# Editing a nanobody against a Spirochaetales CoA-binding protein

A proline sits in a surface loop of this CoA-binding protein from Spirochaetales, just after a glycine and a leucine, and its ring offers a binder a small, rigid, nonpolar surface. Neighbouring loops, strands and helices complete the site. The binder is a 113-residue nanobody (VHH).

Target sequence: MTNPAERTVVVLGASDRTDRYSNRAVKELLAHGFKTIPVHPTVKTVYGLPVVPNLDSISPGVDTLTVYVSSQHASPMKESILKLKPKRVIFNPGAENEELEKALDREGIPWMHTCSLVLLSTGRF

Starting nanobody: DVQLVESGGGLVQPGGSLRLSCAASESIANIYFIAWYRQGPGEQRELVAVIWFNDIKAYADSVKGRFTISRDNAKNMVYLLMSNLRPEDTAVYYCNRDVNGPWGQGTQVTVSS

The predicted pose of the binder on its target:
């Protein structure tokens, strides 16, 4: 496992509402030392971080894309996700996306259905 | 705490170019991110561009393709190269490493014929 500080994690659907799992995911990623890029179309800031409005202008170099948006919202982002070239994609509960999963398979990008918070709390992230 | 000072603003005609500078008081090599924001008259401050520690970059849609963020770790500088400027780019520009503050004085960019 590489040092968390060398691993950049994009949180797609990062909310500024503290009652959302995606909000807690940003908080816990930071607490575990990961470089974290929150993405949301309208949220401006979360935990002192700038929120990027979309994936289109994020340059490659991302270790993990963790998805907190439904397949309806994520499917139009397929090309942006492929251009991002994350080393892996995590689909959190409710974010499962068969179309995107097939595209990731074709590009050789590993993916999984799991809870990022559980991975963080168990040291498996 | 690292202090960031903006400079390089000015008056420029539409279509022109400017390079803004963000001078850091200490090494920027390991700073998590440095971002440029802008605030136009009567508007909220908005993100323009971000550069992260590992040179990952991101841009607001309104400036993508026209602005380039970069850094020079040896000089402790972050730059915003603005090209093909438009009147709507008129704003005070800020560089920042923590959106909860503190914010510097910024540097005024005015795009006017």
């Amino acid at each position: 496992m590489t040092n968390p500080a060398e691993r950049t994690v994009v949180v797609l659907g990062a909310s500024d509402r503290t009652d959302r799992y995606s909000n807690r995911a940003v908080k816990e990623l930071l607490a575990h030392g990961f470089k974290t890029i929150p993405v949301h179309p309208t949220v401006k800031t979360v935990y002192g971080l700038p929120v990027v409005p979309n994936l289109d202008s994020i340059s490659p170099g991302v270790d993990t894309l963790t998805v907190y948006v439904s397949s309806q919202h994520a499917s139009p982002m397929k090309e942006s996700i492929l251009k991002l070239k994350p080393k892996r994609v995590i689909f959190n509960p409710g974010a499962e996306n068969e179309e995107l999963e097939k595209a990731l398979d074709r590009e050789g990008i590993p993916w999984m259905h799991t809870c990022s918070l559980v991975l963080l709390s168990t040291g498996r992230f | 705490d690292v202090q960031l000072v903006e400079s390089g603003g000015g008056l420029v005609q539409p279509g022109g170019s400017l390079r803004l500078s963000c001078a850091a008081s200490e090494s920027i090599a390991n700073i998590y991110f440095i971002a440029w924001y802008r605030q136009g008259p009567g508007e909220q401050r908005e993100l323009v561009a971000v550069i992260w520690f590992n040179d990952i970059k991101a841009y607001a849609d309104s400036v993508k393709g026209r602005f380039t963020i970069s850094r020079d770790n040896a000089k402790n500088m972050v730059y915003l190269l603005m090209s093909n400027l438009r009147p709507e780019d008129t704003a005070v520009y800020y560089c920042n490493r923590d959106v909860n503050g503190p914010w510097g004085q910024g540097t005024q960019v005015t795009v006017s014929s």

Every structure and every effect on binding described here comes from computation, not from experiment. Residues are numbered sequentially along each chain, not by an antibody scheme. Each variant makes one edit to the baseline, the best design up to that point, and is compared with it.

At the start, the nanobody's CDR1 lies near the target's K35 and L49, CDR2 reaches across to the target's T8 and S57 to V62, and CDR3 meets the loop holding that proline, P50.

## F53->L

F53->L, in CDR2, leaves predicted binding about the same. Phenylalanine rests against the target's K35, and leucine does too, which suggests that either nonpolar side chain can cover the lysine's hydrocarbon stem. Elsewhere, the binder's V99 slips off the target's L49 and P50 at no evident cost. The baseline keeps F53.

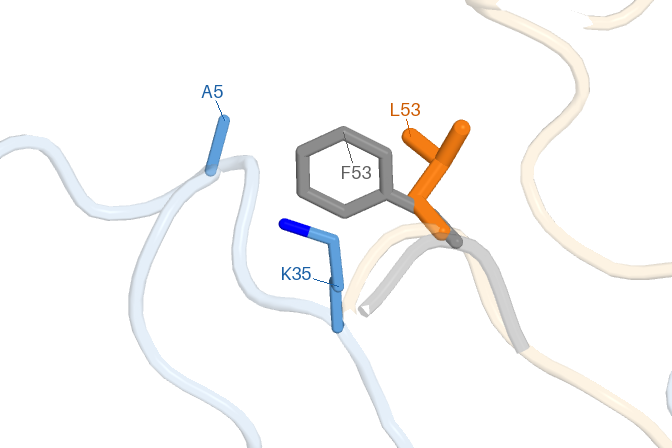
F53->L near the target's A5 and K35, with the old side chain in gray, the new one in orange and target residues in blue. Here and below, any dashes link polar atoms that lie close in one sampled model; some don't hold up in repeat predictions, and the text doesn't count them.

## F33->Y

In CDR1, F33->Y brings a predicted loss. The phenylalanine lies against the target's L49 and P50, whereas the tyrosine variant cannot be placed reliably on the target. The added hydroxyl may be too bulky or too polar for this spot. F33 stays.

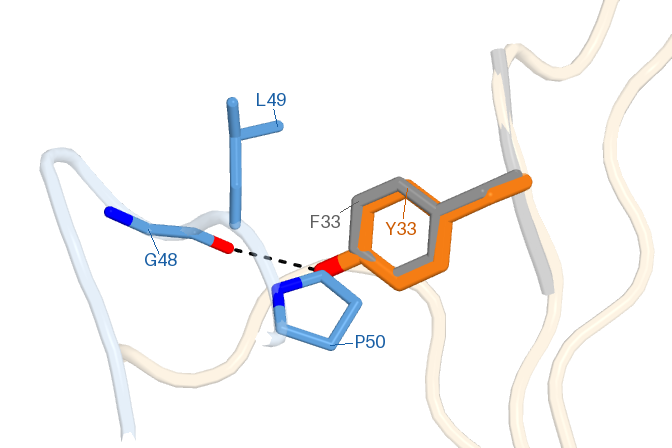
F33->Y beside the target's G48, L49 and P50.

## Y32->N

One position earlier, Y32->N gives a large predicted gain. Tyrosine contacts the target's L30, K35, T36 and L49 and hydrogen-bonds to the T36 backbone. Asparagine only grazes K35 and L49, and the binder's V99 also leaves L49. Contacts alone do not explain the gain, though the ring may have been crowding the interface. N32 joins the baseline.

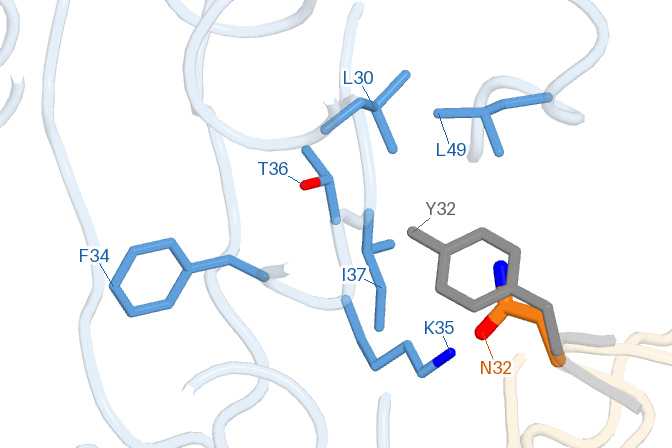
Y32->N among the target's L30, K35, T36 and L49.

## F33->S

A predicted gain follows from F33->S. The phenylalanine, which in this baseline rests on the target's P50, gives way to a serine that just brushes L49 and P50. Next door, the binder's N32 settles against the target's L30 and L49 and hydrogen-bonds to the T36 backbone, so removing the ring plausibly lets CDR1 seat better.

There is a trade: the binder's Y59 loses its packing and hydrogen bond with the target's S57, and the binder's D61 its hydrogen bond to the target's N54. S33 is carried forward.

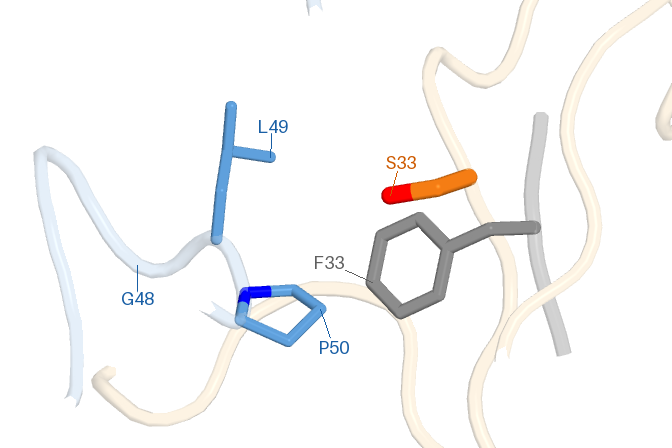
F33->S next to the target's G48, L49 and P50.

## I31->F

I31->F, also in CDR1, produces a predicted gain. Isoleucine has only a glancing contact with the target's K35, while F31 hydrogen-bonds to it through its own backbone. The ring makes no target contact, so its effect is probably indirect, perhaps through the shape of the loop. The baseline now holds F31, N32 and S33.

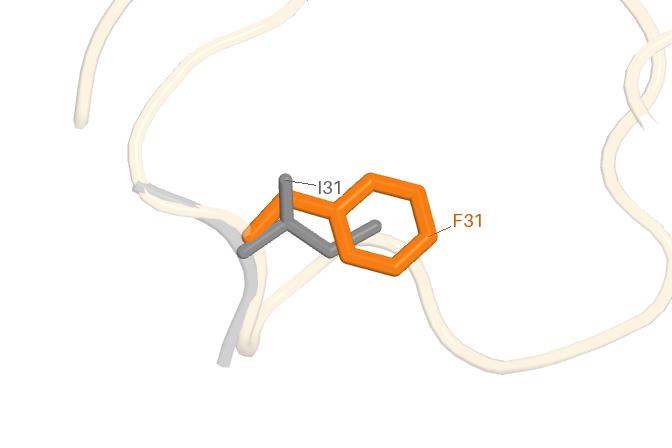
I31->F, with no target residue close enough to be drawn.

## S33->G

S33->G results in a predicted loss. Serine's light touch on the target's L49 and P50 disappears, and the backbone of the binder's F31 no longer bonds to the target's K35. Glycine makes a chain more flexible, which may unsettle this stretch of CDR1. The baseline retains S33.

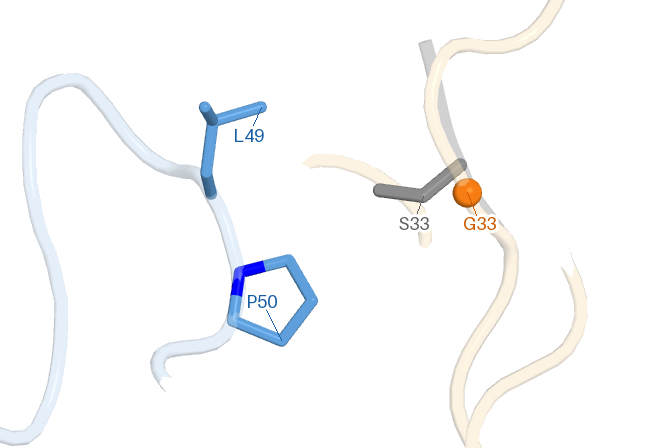
S33->G alongside the target's L49 and P50.

## A29->W

With A29->W in CDR1, predicted binding is essentially unchanged. Alanine skims the target's K35. W29 makes a backbone hydrogen bond to that lysine, but the binder's N30 gives up its own, so the interaction merely moves along the loop. A29 remains.

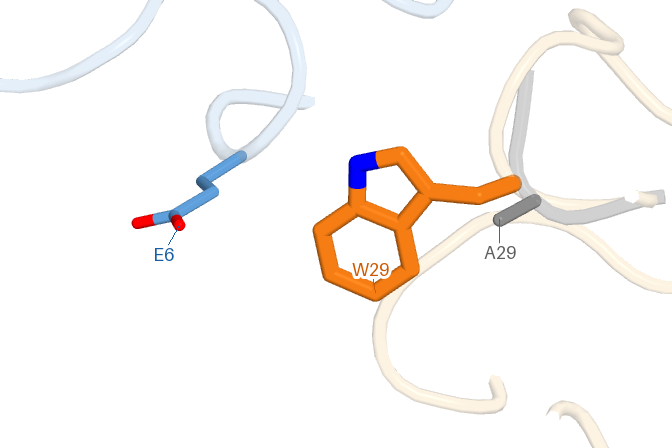
A29->W near the target's E6.

## Y59->R

Y59->R, in CDR2, yields neither a predicted gain nor a loss. Tyrosine and arginine both make only faint contact with the target's S57. The position seems too peripheral in this baseline for a new positive charge to matter, and Y59 is kept.

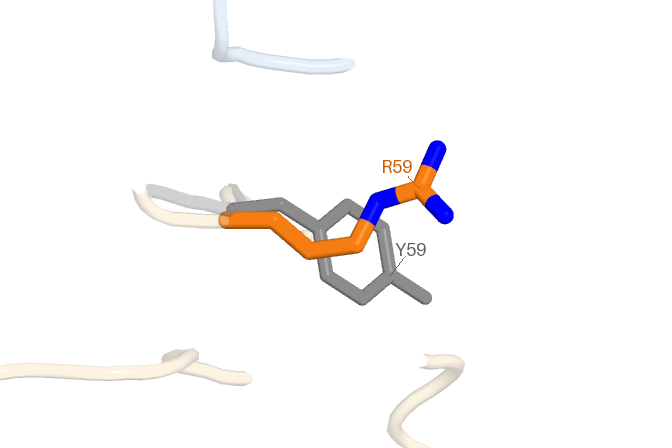
Y59->R, with no target residue within drawing range.

## N100->I

In CDR3, N100->I causes a large predicted loss. Asparagine lies at the edge of the target's Y47 and G48, and with isoleucine no dependable binding arrangement emerges. So light a contact does not account for the result. Asparagine can adopt turn conformations that branched isoleucine resists, so it may be shaping CDR3. N100 is retained.

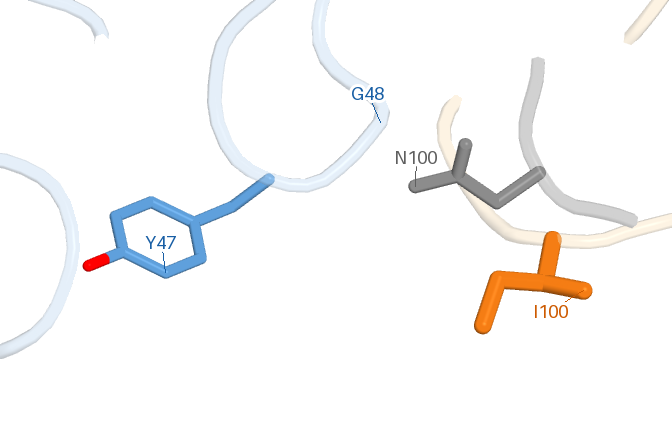
N100->I by the target's Y47 and G48.

## I56->M

The CDR2 edit I56->M leads to a large predicted loss. Isoleucine fits against the target's T8, G61 and V62, while the longer, more flexible methionine contacts I37 and I58 instead. The binder's K57 loses its backbone-to-backbone hydrogen bond with the target's S59. In CDR1, F31 lets go of the target's K35 and N32 of L30. A changed fit here apparently disturbs distant parts of the interface, and I56 stays.

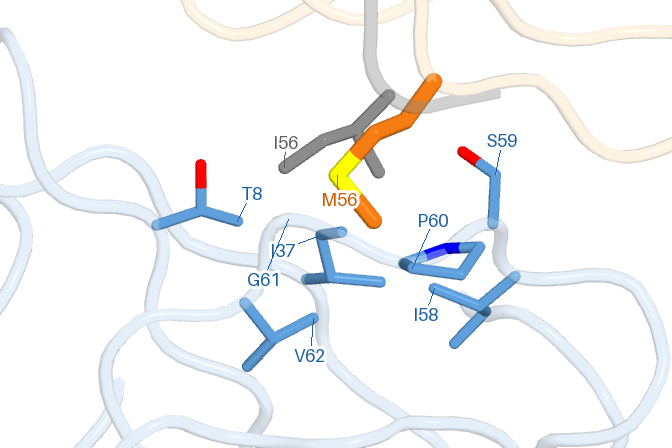
I56->M among the target's T8, I37, I58, G61 and V62.

## A58->K

A58->K, further along CDR2, incurs a large predicted loss. The alanine's methyl group tucks against the target's V52 and S57, and the lysine variant has no trustworthy modelled position on the target. A long, charged side chain probably cannot fit where the two chains come this close. The baseline keeps A58.

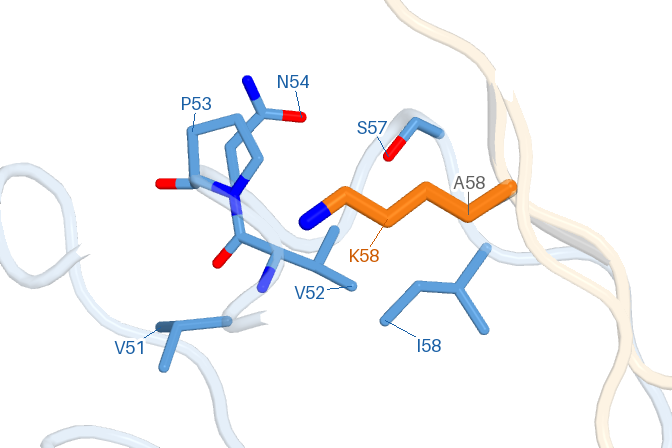
A58->K, laid onto the baseline's pose, near the target's V52, S57 and I58.

## I56->L

For I56->L, the outcome is a large predicted loss. Leucine keeps contact with the target's T8 but exchanges G61 and V62 for S59. The binder's F53 gains the target's A5, and the binder's N54 a hydrogen bond to T8. However, in CDR1, F31 loses its bond to the target's K35, and N32 its packing against L30 and T36.

Leucine and isoleucine have the same atoms and differ in where they branch, so shape appears to matter more here than greasiness alone. I56 remains.

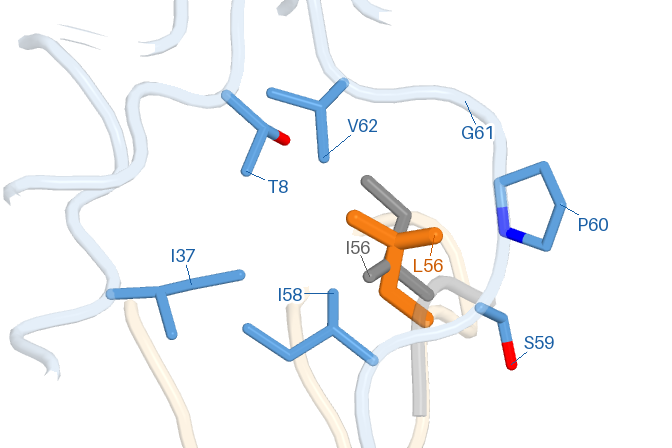
I56->L with the target's T8, S59, G61 and V62.

## A29->L

A29->L makes little difference to predicted binding. As with tryptophan, alanine's faint contact with the target's K35 becomes a backbone hydrogen bond, while the binder's N30 loses its bond to that lysine. Small, aliphatic and aromatic side chains all fare alike here, suggesting that the side chain contributes little. A29 is kept.

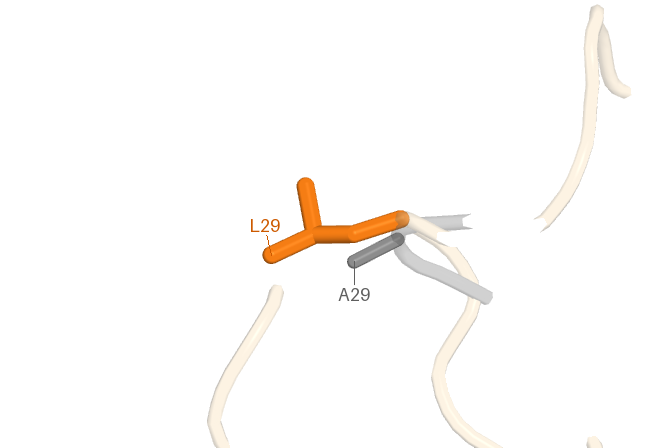
A29->L, with no target residue near enough to appear.

## I56->W

A large predicted loss comes with I56->W. Isoleucine's contacts with the target's T8, G61 and V62 give way to a complex whose arrangement is uncertain. The broad indole ring is probably a poor match for a space that suits a compact, branched side chain. The baseline holds on to I56.

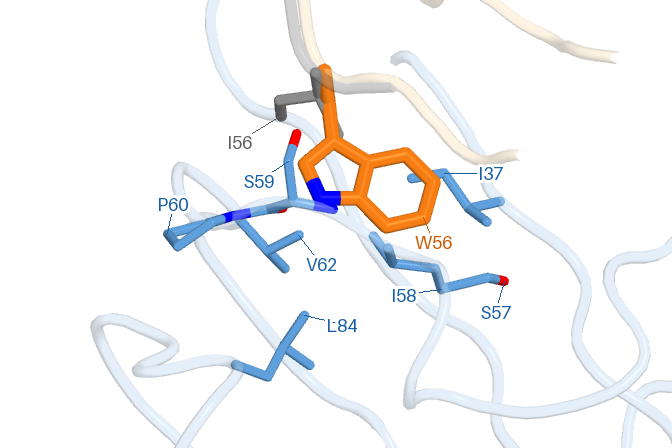
I56->W, laid onto the baseline's pose, near the target's I37, I58, S59 and V62.

## I56->H

I56->H shows a large predicted loss. Histidine puts a flat, polar ring where isoleucine meets the target's T8, G61 and V62, and this variant cannot be positioned with confidence either. With methionine, leucine and tryptophan also falling well short, the likeliest reading is that the spot needs isoleucine's particular shape. I56 stays in place.

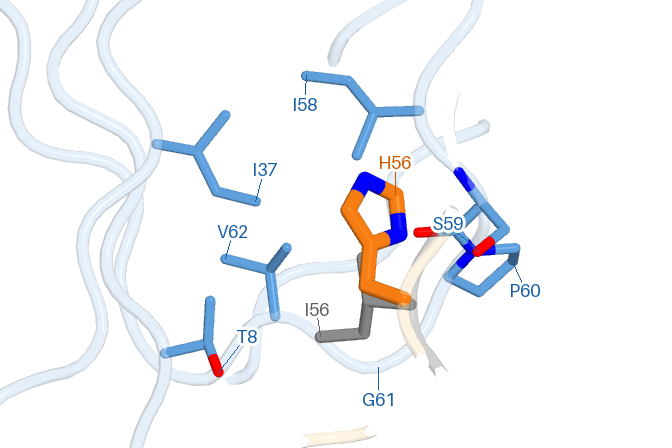
I56->H, laid onto the baseline's pose, with the target's T8, G61 and V62.

## S33->P

Back in CDR1, S33->P gives a large predicted loss. Proline presses against the target's L49 and P50 more fully than serine does, and the binder's D61 regains its hydrogen bond to the target's N54. Yet the binder's N30 and F31 lose their backbone bonds to the target's K35, and N32 comes off L30.

Proline's constrained backbone may distort the loop. Across the residues tried, position 33 seems to favor a small side chain that neither loosens nor locks the chain. S33 is retained.

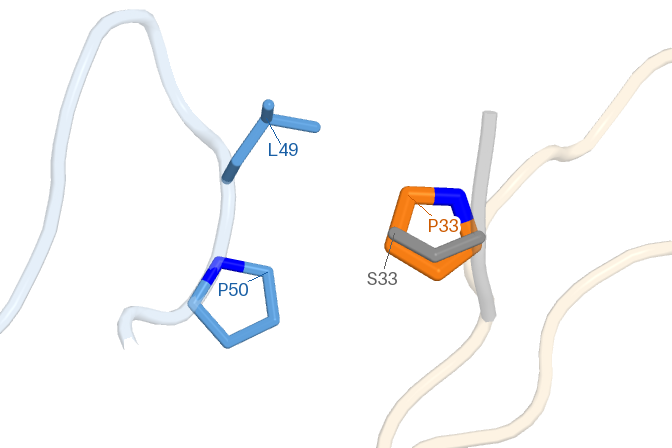
S33->P against the target's L49 and P50.

## D98->Q

The CDR3 edit D98->Q registers a predicted loss. Aspartate only skirts the target's Y47 and G48, whereas glutamine hydrogen-bonds to the Y47 backbone and lies against G48. The added contacts do not explain the outcome; aspartate's charge or short reach may help organize CDR3. D98 stays.

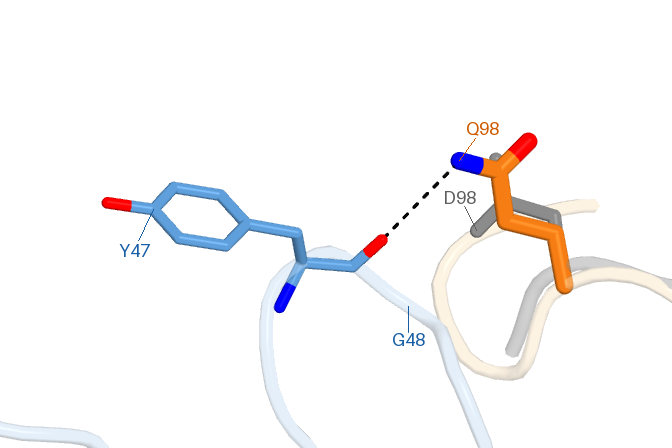
D98->Q beside the target's Y47 and G48.

## N32->F

N32->F, in CDR1, brings a large predicted loss. By now the asparagine nestles among the target's L30, K35, T36 and L49 and hydrogen-bonds to the T36 backbone. With phenylalanine, no reliable complex is modelled. Its ring cannot form that bond, but tyrosine could and still fared far worse than asparagine in an earlier background, so bulk is the likelier shared problem. N32 remains.

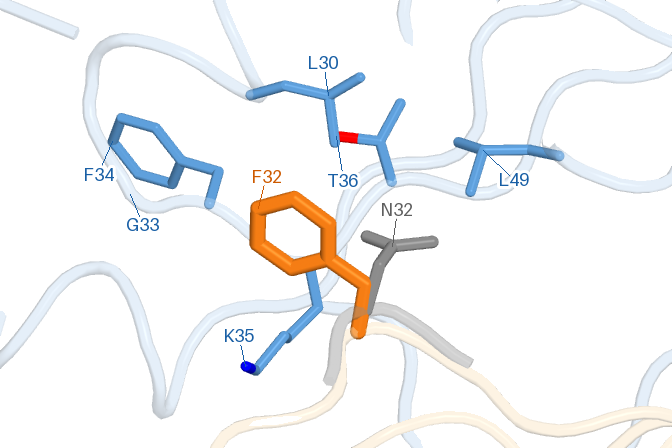
N32->F, laid onto the baseline's pose, among the target's L30, K35, T36 and L49.

## D98->A

With D98->A comes a large predicted loss. Aspartate's marginal contact with the target's Y47 and G48 is replaced by an uncertain placement of the whole nanobody. Glutamine preserves polarity and costs less than alanine, which fits the idea that a polar group, preferably aspartate's carboxylate, supports CDR3. The baseline keeps D98.

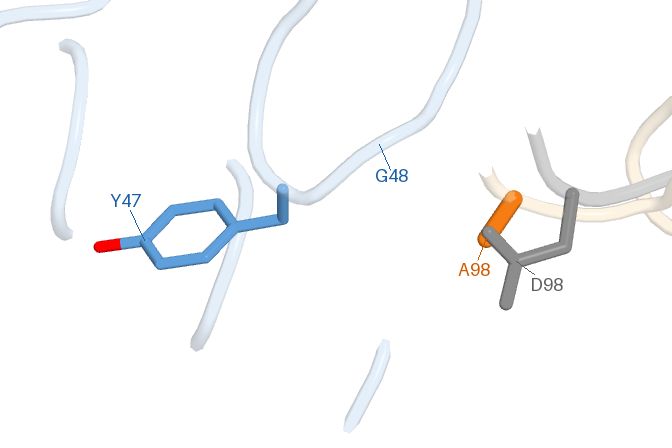
D98->A near the target's Y47 and G48.

## The resulting design

The best design overall carries I31->F, Y32->N and F33->S, all in CDR1. It shows a large predicted gain over the starting nanobody, and its interface is modelled with confidence.

Final nanobody: DVQLVESGGGLVQPGGSLRLSCAASESIANFNSIAWYRQGPGEQRELVAVIWFNDIKAYADSVKGRFTISRDNAKNMVYLLMSNLRPEDTAVYYCNRDVNGPWGQGTQVTVSS

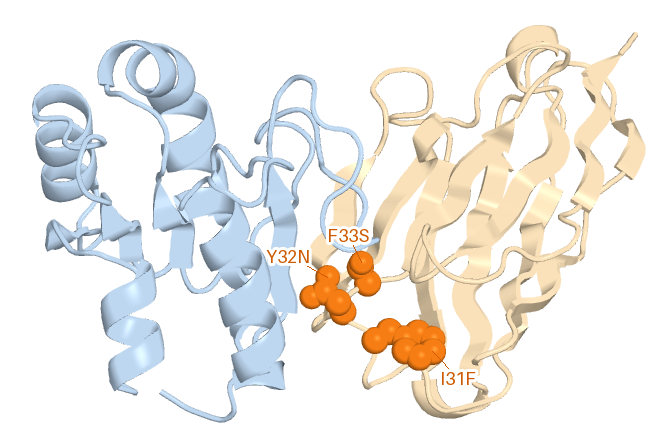
The whole final complex, with the target in pale blue, the binder in pale orange and side chains that differ from the start as orange spheres.

## What this target wants from a binder

Around the target's K35 and T36, the predictions favor a CDR1 whose backbone can hydrogen-bond to the lysine through N30 and F31. They prefer a compact, polar asparagine at binder position 32, bonding to the T36 backbone, and a small serine at 33. Aromatic rings at those two positions fare worse, as do glycine and proline at 33.

In CDR2, they favor isoleucine at 56 against the target's T8, G61 and V62, and alanine over lysine at 58. Between them, the binder's K57 pairs its backbone with the target's S59. The binder's L47 and V50 cover the target's P50, and W52 meets the target's I37 and V52, although these nonpolar contacts are untested by edits.

In CDR3, the likewise unedited V99 lies against the target's T45 and G48 and pairs with the G48 backbone. The predictions favor keeping its polar neighbours, D98 and N100, even though they hardly reach the target. Binder positions 29, 53 and 59 tolerate the substitutions tried. What the predictions most discourage is disturbing position 56, adding bulk at 32 or 58, placing proline at 33, and making the residues flanking V99 nonpolar.